# Side-chain substitutions in an antibody Fv designed against ACR

The target was the archaeal protein ACR, possibly a single domain of it: MKIRFNKKSFSLDVKTVSPFGKFTGLMFKSRNTSNLLFKFHQNELCTIHSFFVFFPFLAIWLDKNNNVLEWNFVRSFTLAVTPKNSPAMLIELPLNRKNLDIFSLFVDKKETFKYL

The starting Fv, numbered sequentially along each chain, was: VH: EVQLVESGPALVKPTQTLTLTCSFSGFSLSTDGSGVSWIRQPPGKALEWLALILYFEGEDYITYSSSLKTRLTISKDTSKSQVVLTMTNMDPVDTATYYCARSGPESVELRLAFDLWGRGTLVTVSS VL: QPVLTQPPSASGTPGQRVTISCSGSSSIIRITFISWYQQVPGTAPKLLIYGNSKRPSGVPDRFSGSKSATSASLAISGLQSEDEADYYCAAIDYISPLGFVFGGGTKLTVL

This is the structural model for those sequences.
Amino acid sequence: MKIRFNKKSFSLDVKTVSPFGKFTGLMFKSRNTSNLLFKFHQNELCTIHSFFVFFPFLAIWLDKNNNVLEWNFVRSFTLAVTPKNSPAMLIELPLNRKNLDIFSLFVDKKETFKYL
Amino acid sequence: EVQLVESGPALVKPTQTLTLTCSFSGFSLSTDGSGVSWIRQPPGKALEWLALILYFEGEDYITYSSSLKTRLTISKDTSKSQVVLTMTNMDPVDTATYYCARSGPESVELRLAFDLWGRGTLVTVSS
Amino acid sequence: QPVLTQPPSASGTPGQRVTISCSGSSSIIRITFISWYQQVPGTAPKLLIYGNSKRPSGVPDRFSGSKSATSASLAISGLQSEDEADYYCAAIDYISPLGFVFGGGTKLTVL
């Protein structure tokens, strides 16, 4: 999957979340799990949380054209996060070694090193 | 046999600190997703969740009821197979049966439920 | 406002089917797993249903669970006298306050 951020394109491997996967997300997964792609219908609730997520991850909200609308660095066991825009999609990107290059586009390396 | 047993004082005076011990056997709190919660029930009233301690990938994670967070401390001692709850500044309204309960071990859905409960221990807070 | 609302009581006769509801806001019910507990008077709660509709080993299939966008239901078919108990639904409230929450409970009377 390709996404656009700051006029540049980046390729990501993602697993599209099933209807069941929308209930669980990253809960009780290893930090080395797949990057998740969530697709939303019109007026679908887009609030996420990290309860029972045991590693930090990057939440990247996209429009229908794969442009990055907004993003959040989400820590384990934090409060619910609601996007300011009406996104078409969400990528949940675990903080792990395979994702470091993409993660560093959004979050300072100083912030991420303490979780590795 | 898999079980949990609560122990602690039956009577506590107002302002005192309550310490409750959950002794468990037949399972481990060193397996990913294993956890124990404390849940209380005032006489004739509904269940109220208090705290969780849960193990995942080498770390323990602790969550408290928001309304009681400043009064609660949960810990575990794996060498004794025990989970301990401390609740400060006890008041007569805290009179309840206190249960420890296990998060189910086998799936995400079961880990979000309490599949095994102790028999409970009644704590009365009175002068 | 309680996060999960149950009727305070329900009743039925042996052999009947009864349902117990657990309602809450769409923002919570839609995106959480519901569990159900039976508490016989003087005893600890027992898990009946988890993951909205799954039964743990040893729970008879006459107990069933279902969920919609704003409510969950526990159904008991072939009602028996030993089913007289309090029944609680539970869920995670991850919006405010963060944690596990129980419904107020339903006292089931078998007539």

All structures and binding changes were computed predictions, not laboratory measurements.

## Heavy-chain L54→F and Y61→F

Under heavy-chain L54→F and Y61→F, the predicted interface became weaker. In the parent sequence, meaning the best design so far, both residues sat in CDR-H2. L54 lay against target F28, F52 and F54, while Y61 met target F54 and F77 and hydrogen-bonded to the backbone of target F54.

The candidate could not be placed reliably. Crowding at 54 or the missing hydroxyl at 61 may have been responsible.

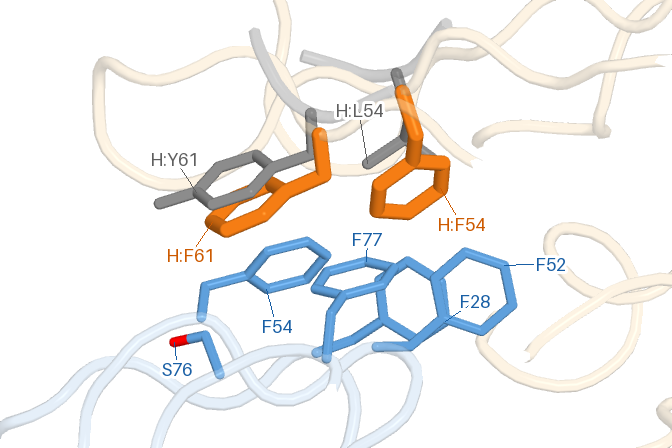
Heavy-chain L54→F and Y61→F are overlaid on the parent pose near target F28, F52, F54 and F77, with old side chains gray, new ones orange and target residues blue. The close-ups each come from a single predicted structure, whose polar contacts are dashed; some don't hold up in repeat predictions, and the text doesn't count them.

## Heavy-chain V108→A with light-chain I95→L and L98→G

With these three substitutions, predicted binding stayed about level. In CDR-H3, V108 had rested on target T24 and F28, whereas alanine only grazed F28. In CDR-L3, position 95 remained peripheral, and glycine at 98 gave up target F51, as did light-chain I92. These contacts seemed dispensable here, but nothing was gained, so the parent sequence stayed.

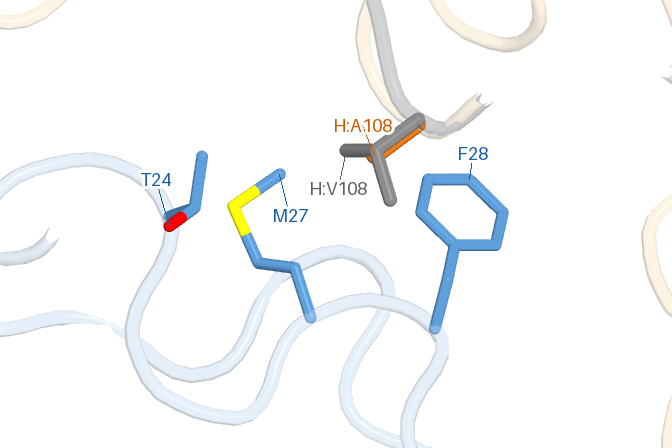
Heavy-chain V108→A is shown beside target T24, M27 and F28.

## Heavy-chain L52→K with light-chain I95→Y and G99→S

This trio seemed to hurt modelled binding. Heavy-chain L52 had touched target F52, light-chain I95 had skimmed target A80, and light-chain G99 had made no stable contact. No dependable pose emerged. Placing a charged lysine against an aromatic surface was one plausible cost.

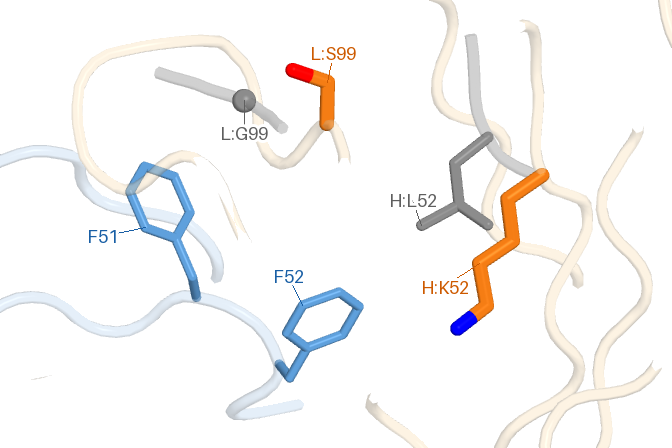
Heavy-chain L52→K and light-chain G99→S appear with target F51 and F52.

## Heavy-chain L52→V with light-chain L98→I

For this candidate, predicted affinity was lower than for the parent sequence. Heavy-chain L52 and light-chain L98 had contacted target F52 and F51, respectively, and their replacements could not be located with confidence. Both remained hydrophobic but branched closer to the backbone, suggesting that reach or shape mattered at one site or both.

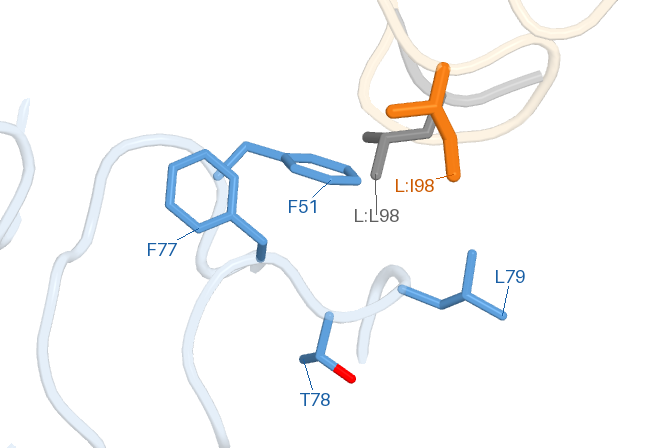
Light-chain L98→I is drawn with target F51, F77, T78 and L79.

## Heavy-chain F56→Y with light-chain F33→L

Under these substitutions, the computed interface weakened. F56 in CDR-H2 had lain against target F28, K29 and F54, and F33 in CDR-L1 against target F20, F23 and T24. One site gained a hydroxyl and the other lost its ring, but without a trustworthy pose, the contacts could not explain the decline.

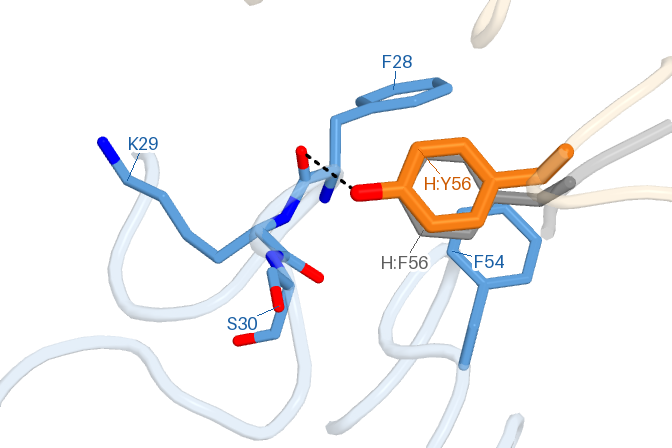
Heavy-chain F56→Y is shown near target F28, K29, S30 and F54.

## Heavy-chain G33→L and F56→P

Predicted binding fell sharply with this pair. G33 in CDR-H1 had only brushed target F28, while F56 had supplied a broad aromatic face. The new arrangement was uncertain. Proline removed that ring, and both substitutions restricted backbone freedom, so lost packing and distorted loops were both possible causes.

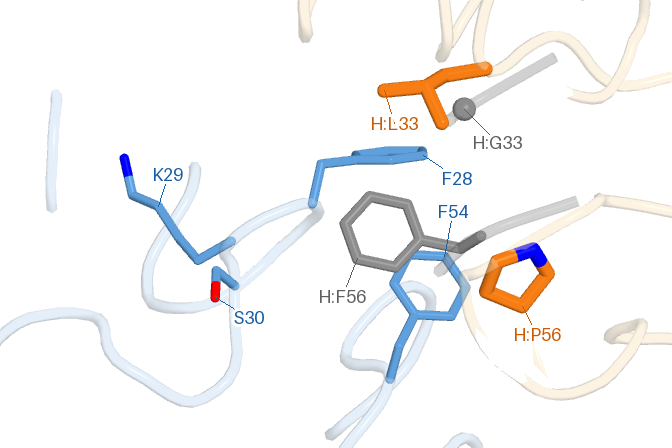
Heavy-chain G33→L and F56→P are overlaid on the parent pose beside target F28, K29, S30 and F54.

## Light-chain I28→N, I92→L and P97→G

These substitutions seemed to help modelled binding. In CDR-L3, L92 kept isoleucine's contacts with target F51 and F52, and G97 came just within reach of target L79. Position 28 in CDR-L1 had no lasting contact before or after.

Such small contact changes did not explain the gain, although exchanging proline for glycine may have let CDR-L3 settle differently. All three were carried forward into the new parent sequence.

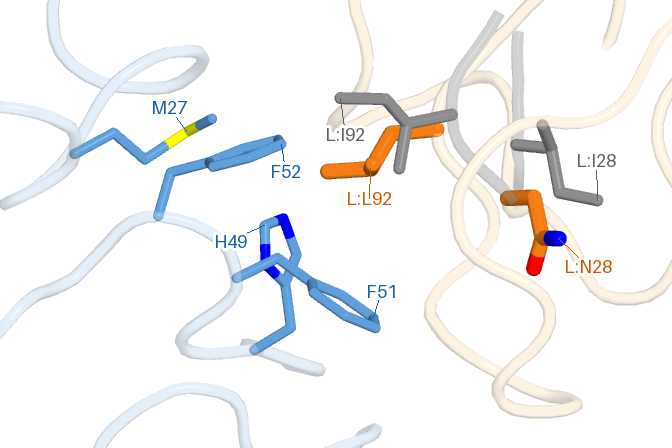
Light-chain I92→L and I28→N appear with target M27, H49, F51 and F52.

## Heavy-chain E57→L with light-chain Y94→H and S96→G

This candidate's predicted affinity was far below that of the new parent sequence. E57 in CDR-H2 had touched target S30. In CDR-L3, S96 had grazed target L79, while Y94 had met target H49 and A80 and shared a backbone-to-backbone hydrogen bond with A80.

No reliable pose was found. Histidine could in principle keep that bond, but its smaller ring and a nearby glycine may have unsettled the loop. Losing the glutamate could also have contributed.

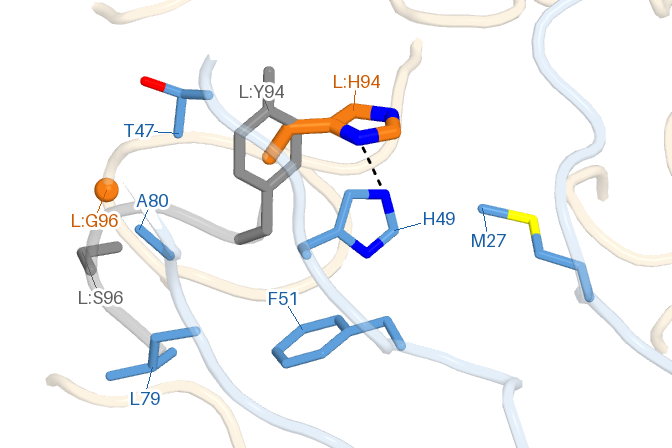
Light-chain Y94→H and S96→G are shown with target H49, F51, L79 and A80.

## Heavy-chain L54→F with light-chain R30→G

Under this pair, the predicted interface became much weaker. R30 in CDR-L1 had leaned on target L45, and glycine left no side chain to do so. The candidate's placement was unresolved, but a second setback involving heavy-chain L54→F suggested that a ring fitted poorly among target F28, F52 and F54.

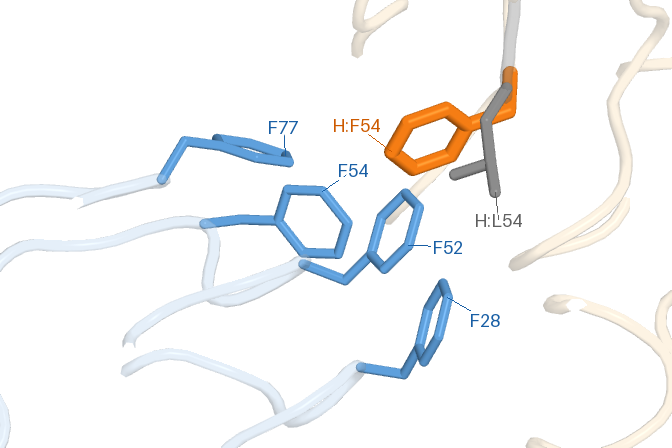
Heavy-chain L54→F is drawn among target F28, F52, F54 and F77.

## Light-chain R30→L and F33→N

With these CDR-L1 substitutions, predicted binding went down. The Fv adopted a different pose, in which L30 had no consistent partner and N33 only skimmed target K29. Their predecessors' contacts with target L45, F20, F23 and T24 were gone. Polar asparagine may have been a poor match for that largely hydrophobic patch.

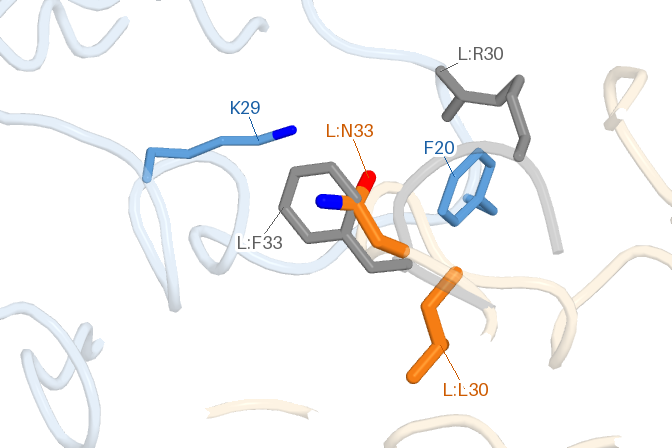
Light-chain R30→L and F33→N appear near target F20 and K29, with the old binder overlaid on the new pose.

## Heavy-chain L54→V with light-chain T32→I

This pair seemed to help modelled binding greatly. Heavy-chain V54 gave up target F28 and F52, kept target F54 and picked up target F77, while heavy-chain L112 gained contact with target F28. In CDR-L1, I32 settled against target F23, which threonine had scarcely reached.

The smaller valine may have eased the fit, and isoleucine offered a nonpolar surface in place of a hydroxyl. Neither was tested alone, and both entered the parent sequence.

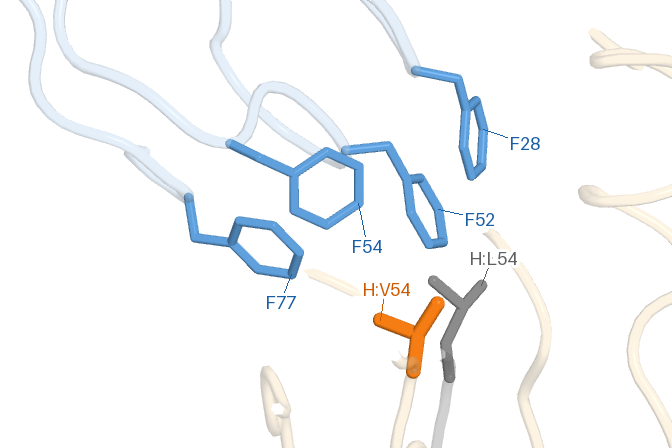
Heavy-chain L54→V is shown with target F28, F52, F54 and F77.

## Heavy-chain G35→S with light-chain F33→P

Predicted affinity for this candidate was similar to that of the parent sequence, which was retained. Position 35 in CDR-H1 made no stable contact either way. Light-chain F33, by then resting on target T24 and M27, gave way to a proline against target F20 and F23, so an aromatic ring appeared unnecessary there.

Elsewhere, heavy-chain L52, E57 and T63 gained contacts, perhaps offsetting losses at heavy-chain L112 and light-chain L98.

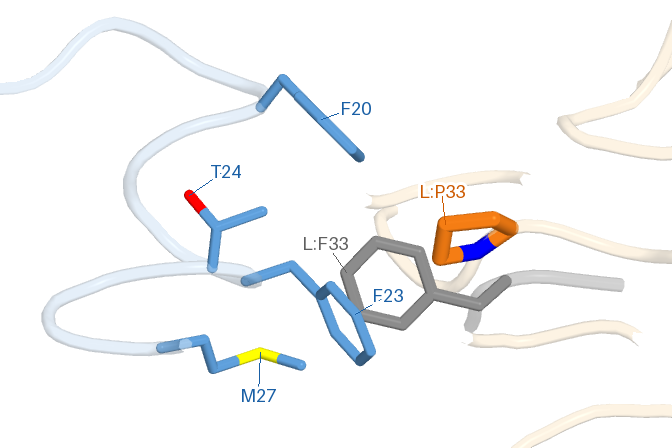
Light-chain F33→P appears beside target F20, F23, T24 and M27.

## Heavy-chain V108→I with light-chain I29→M and I31→D

Under these substitutions, the computed interface became far weaker. Heavy-chain I108 kept target T24 and F28 and added M27. In CDR-L1, position 29 still had no steady partner, while D31 newly grazed target F23. Light-chain F33 and Y94 gained aromatic neighbours, but light-chain L98 lost target T78 and L79.

This mixed picture did not account for so large a drop. The new charge may have disturbed CDR-L1.

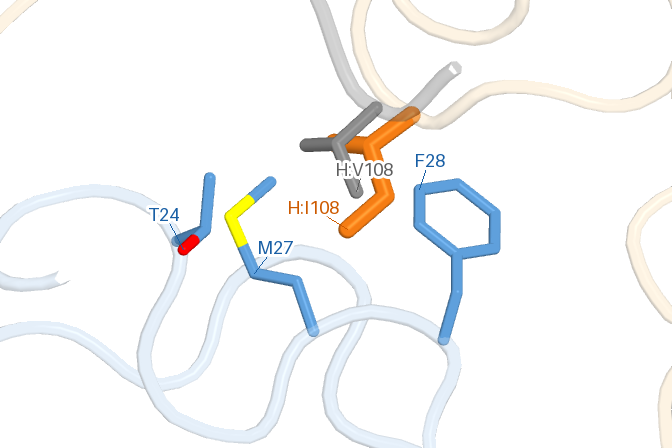
Heavy-chain V108→I is drawn with target T24, M27 and F28.

## Heavy-chain F56→Y with light-chain F33→L, on the updated parent sequence

With this pair in its new background, predicted binding went down again. Heavy-chain Y56 hydrogen-bonded to the backbone of target K29 and kept target F54, but no longer packed against F28 or K29. Light-chain L33 traded target T24 and M27 for F20 and F23.

Heavy-chain L112 lost target F28, and light-chain L98 lost target F51 and F77. The same trade and losses had been tolerated in the light-chain F33→P candidate, which pointed tentatively to the tyrosine.

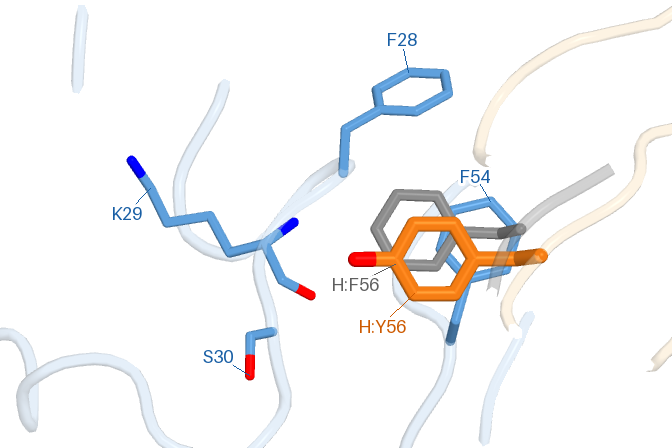
Heavy-chain F56→Y appears with target F28, K29, S30 and F54.

## What ACR wanted from a binder

The best design carried heavy-chain L54→V and light-chain I28→N, T32→I, I92→L and P97→G. Its predicted binding was far better than at the start, with moderate confidence in the modelled interface.

Its sequence was: VH: EVQLVESGPALVKPTQTLTLTCSFSGFSLSTDGSGVSWIRQPPGKALEWLALIVYFEGEDYITYSSSLKTRLTISKDTSKSQVVLTMTNMDPVDTATYYCARSGPESVELRLAFDLWGRGTLVTVSS VL: QPVLTQPPSASGTPGQRVTISCSGSSSNIRIIFISWYQQVPGTAPKLLIYGNSKRPSGVPDRFSGSKSATSASLAISGLQSEDEADYYCAALDYISGLGFVFGGGTKLTVL

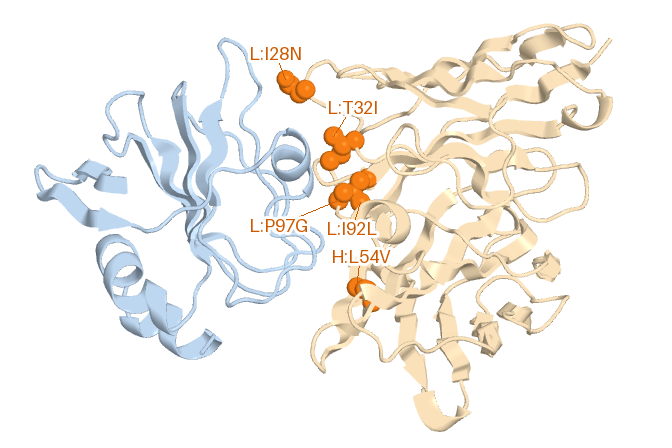
The final complex shows the target in pale blue and the binder in pale orange, with side chains that differ from the start as orange spheres.

The predictions favored hydrophobic side chains fitted to a phenylalanine-rich surface. Heavy-chain L52, V54, F56, Y61, V108 and L112 together covered target F28, F52, F54 and F77. Light-chain L92 and L98 met target F51, light-chain I32 met target F23, and light-chain Y94 held target H49 and A80.

In the heavy chain, they favored leucine at 52, compact valine at 54, phenylalanine at 56 and tyrosine at 61. In the light chain, they favored arginine at 30, isoleucine at 32, phenylalanine or proline at 33, and a CDR-L3 with L92, Y94 and G97.

They disfavored candidates with a ring at heavy-chain 54, tyrosine or proline at heavy-chain 56, or a new charge at heavy-chain 52 or light-chain 31. Because substitutions always came in groups, each preference remained an inference.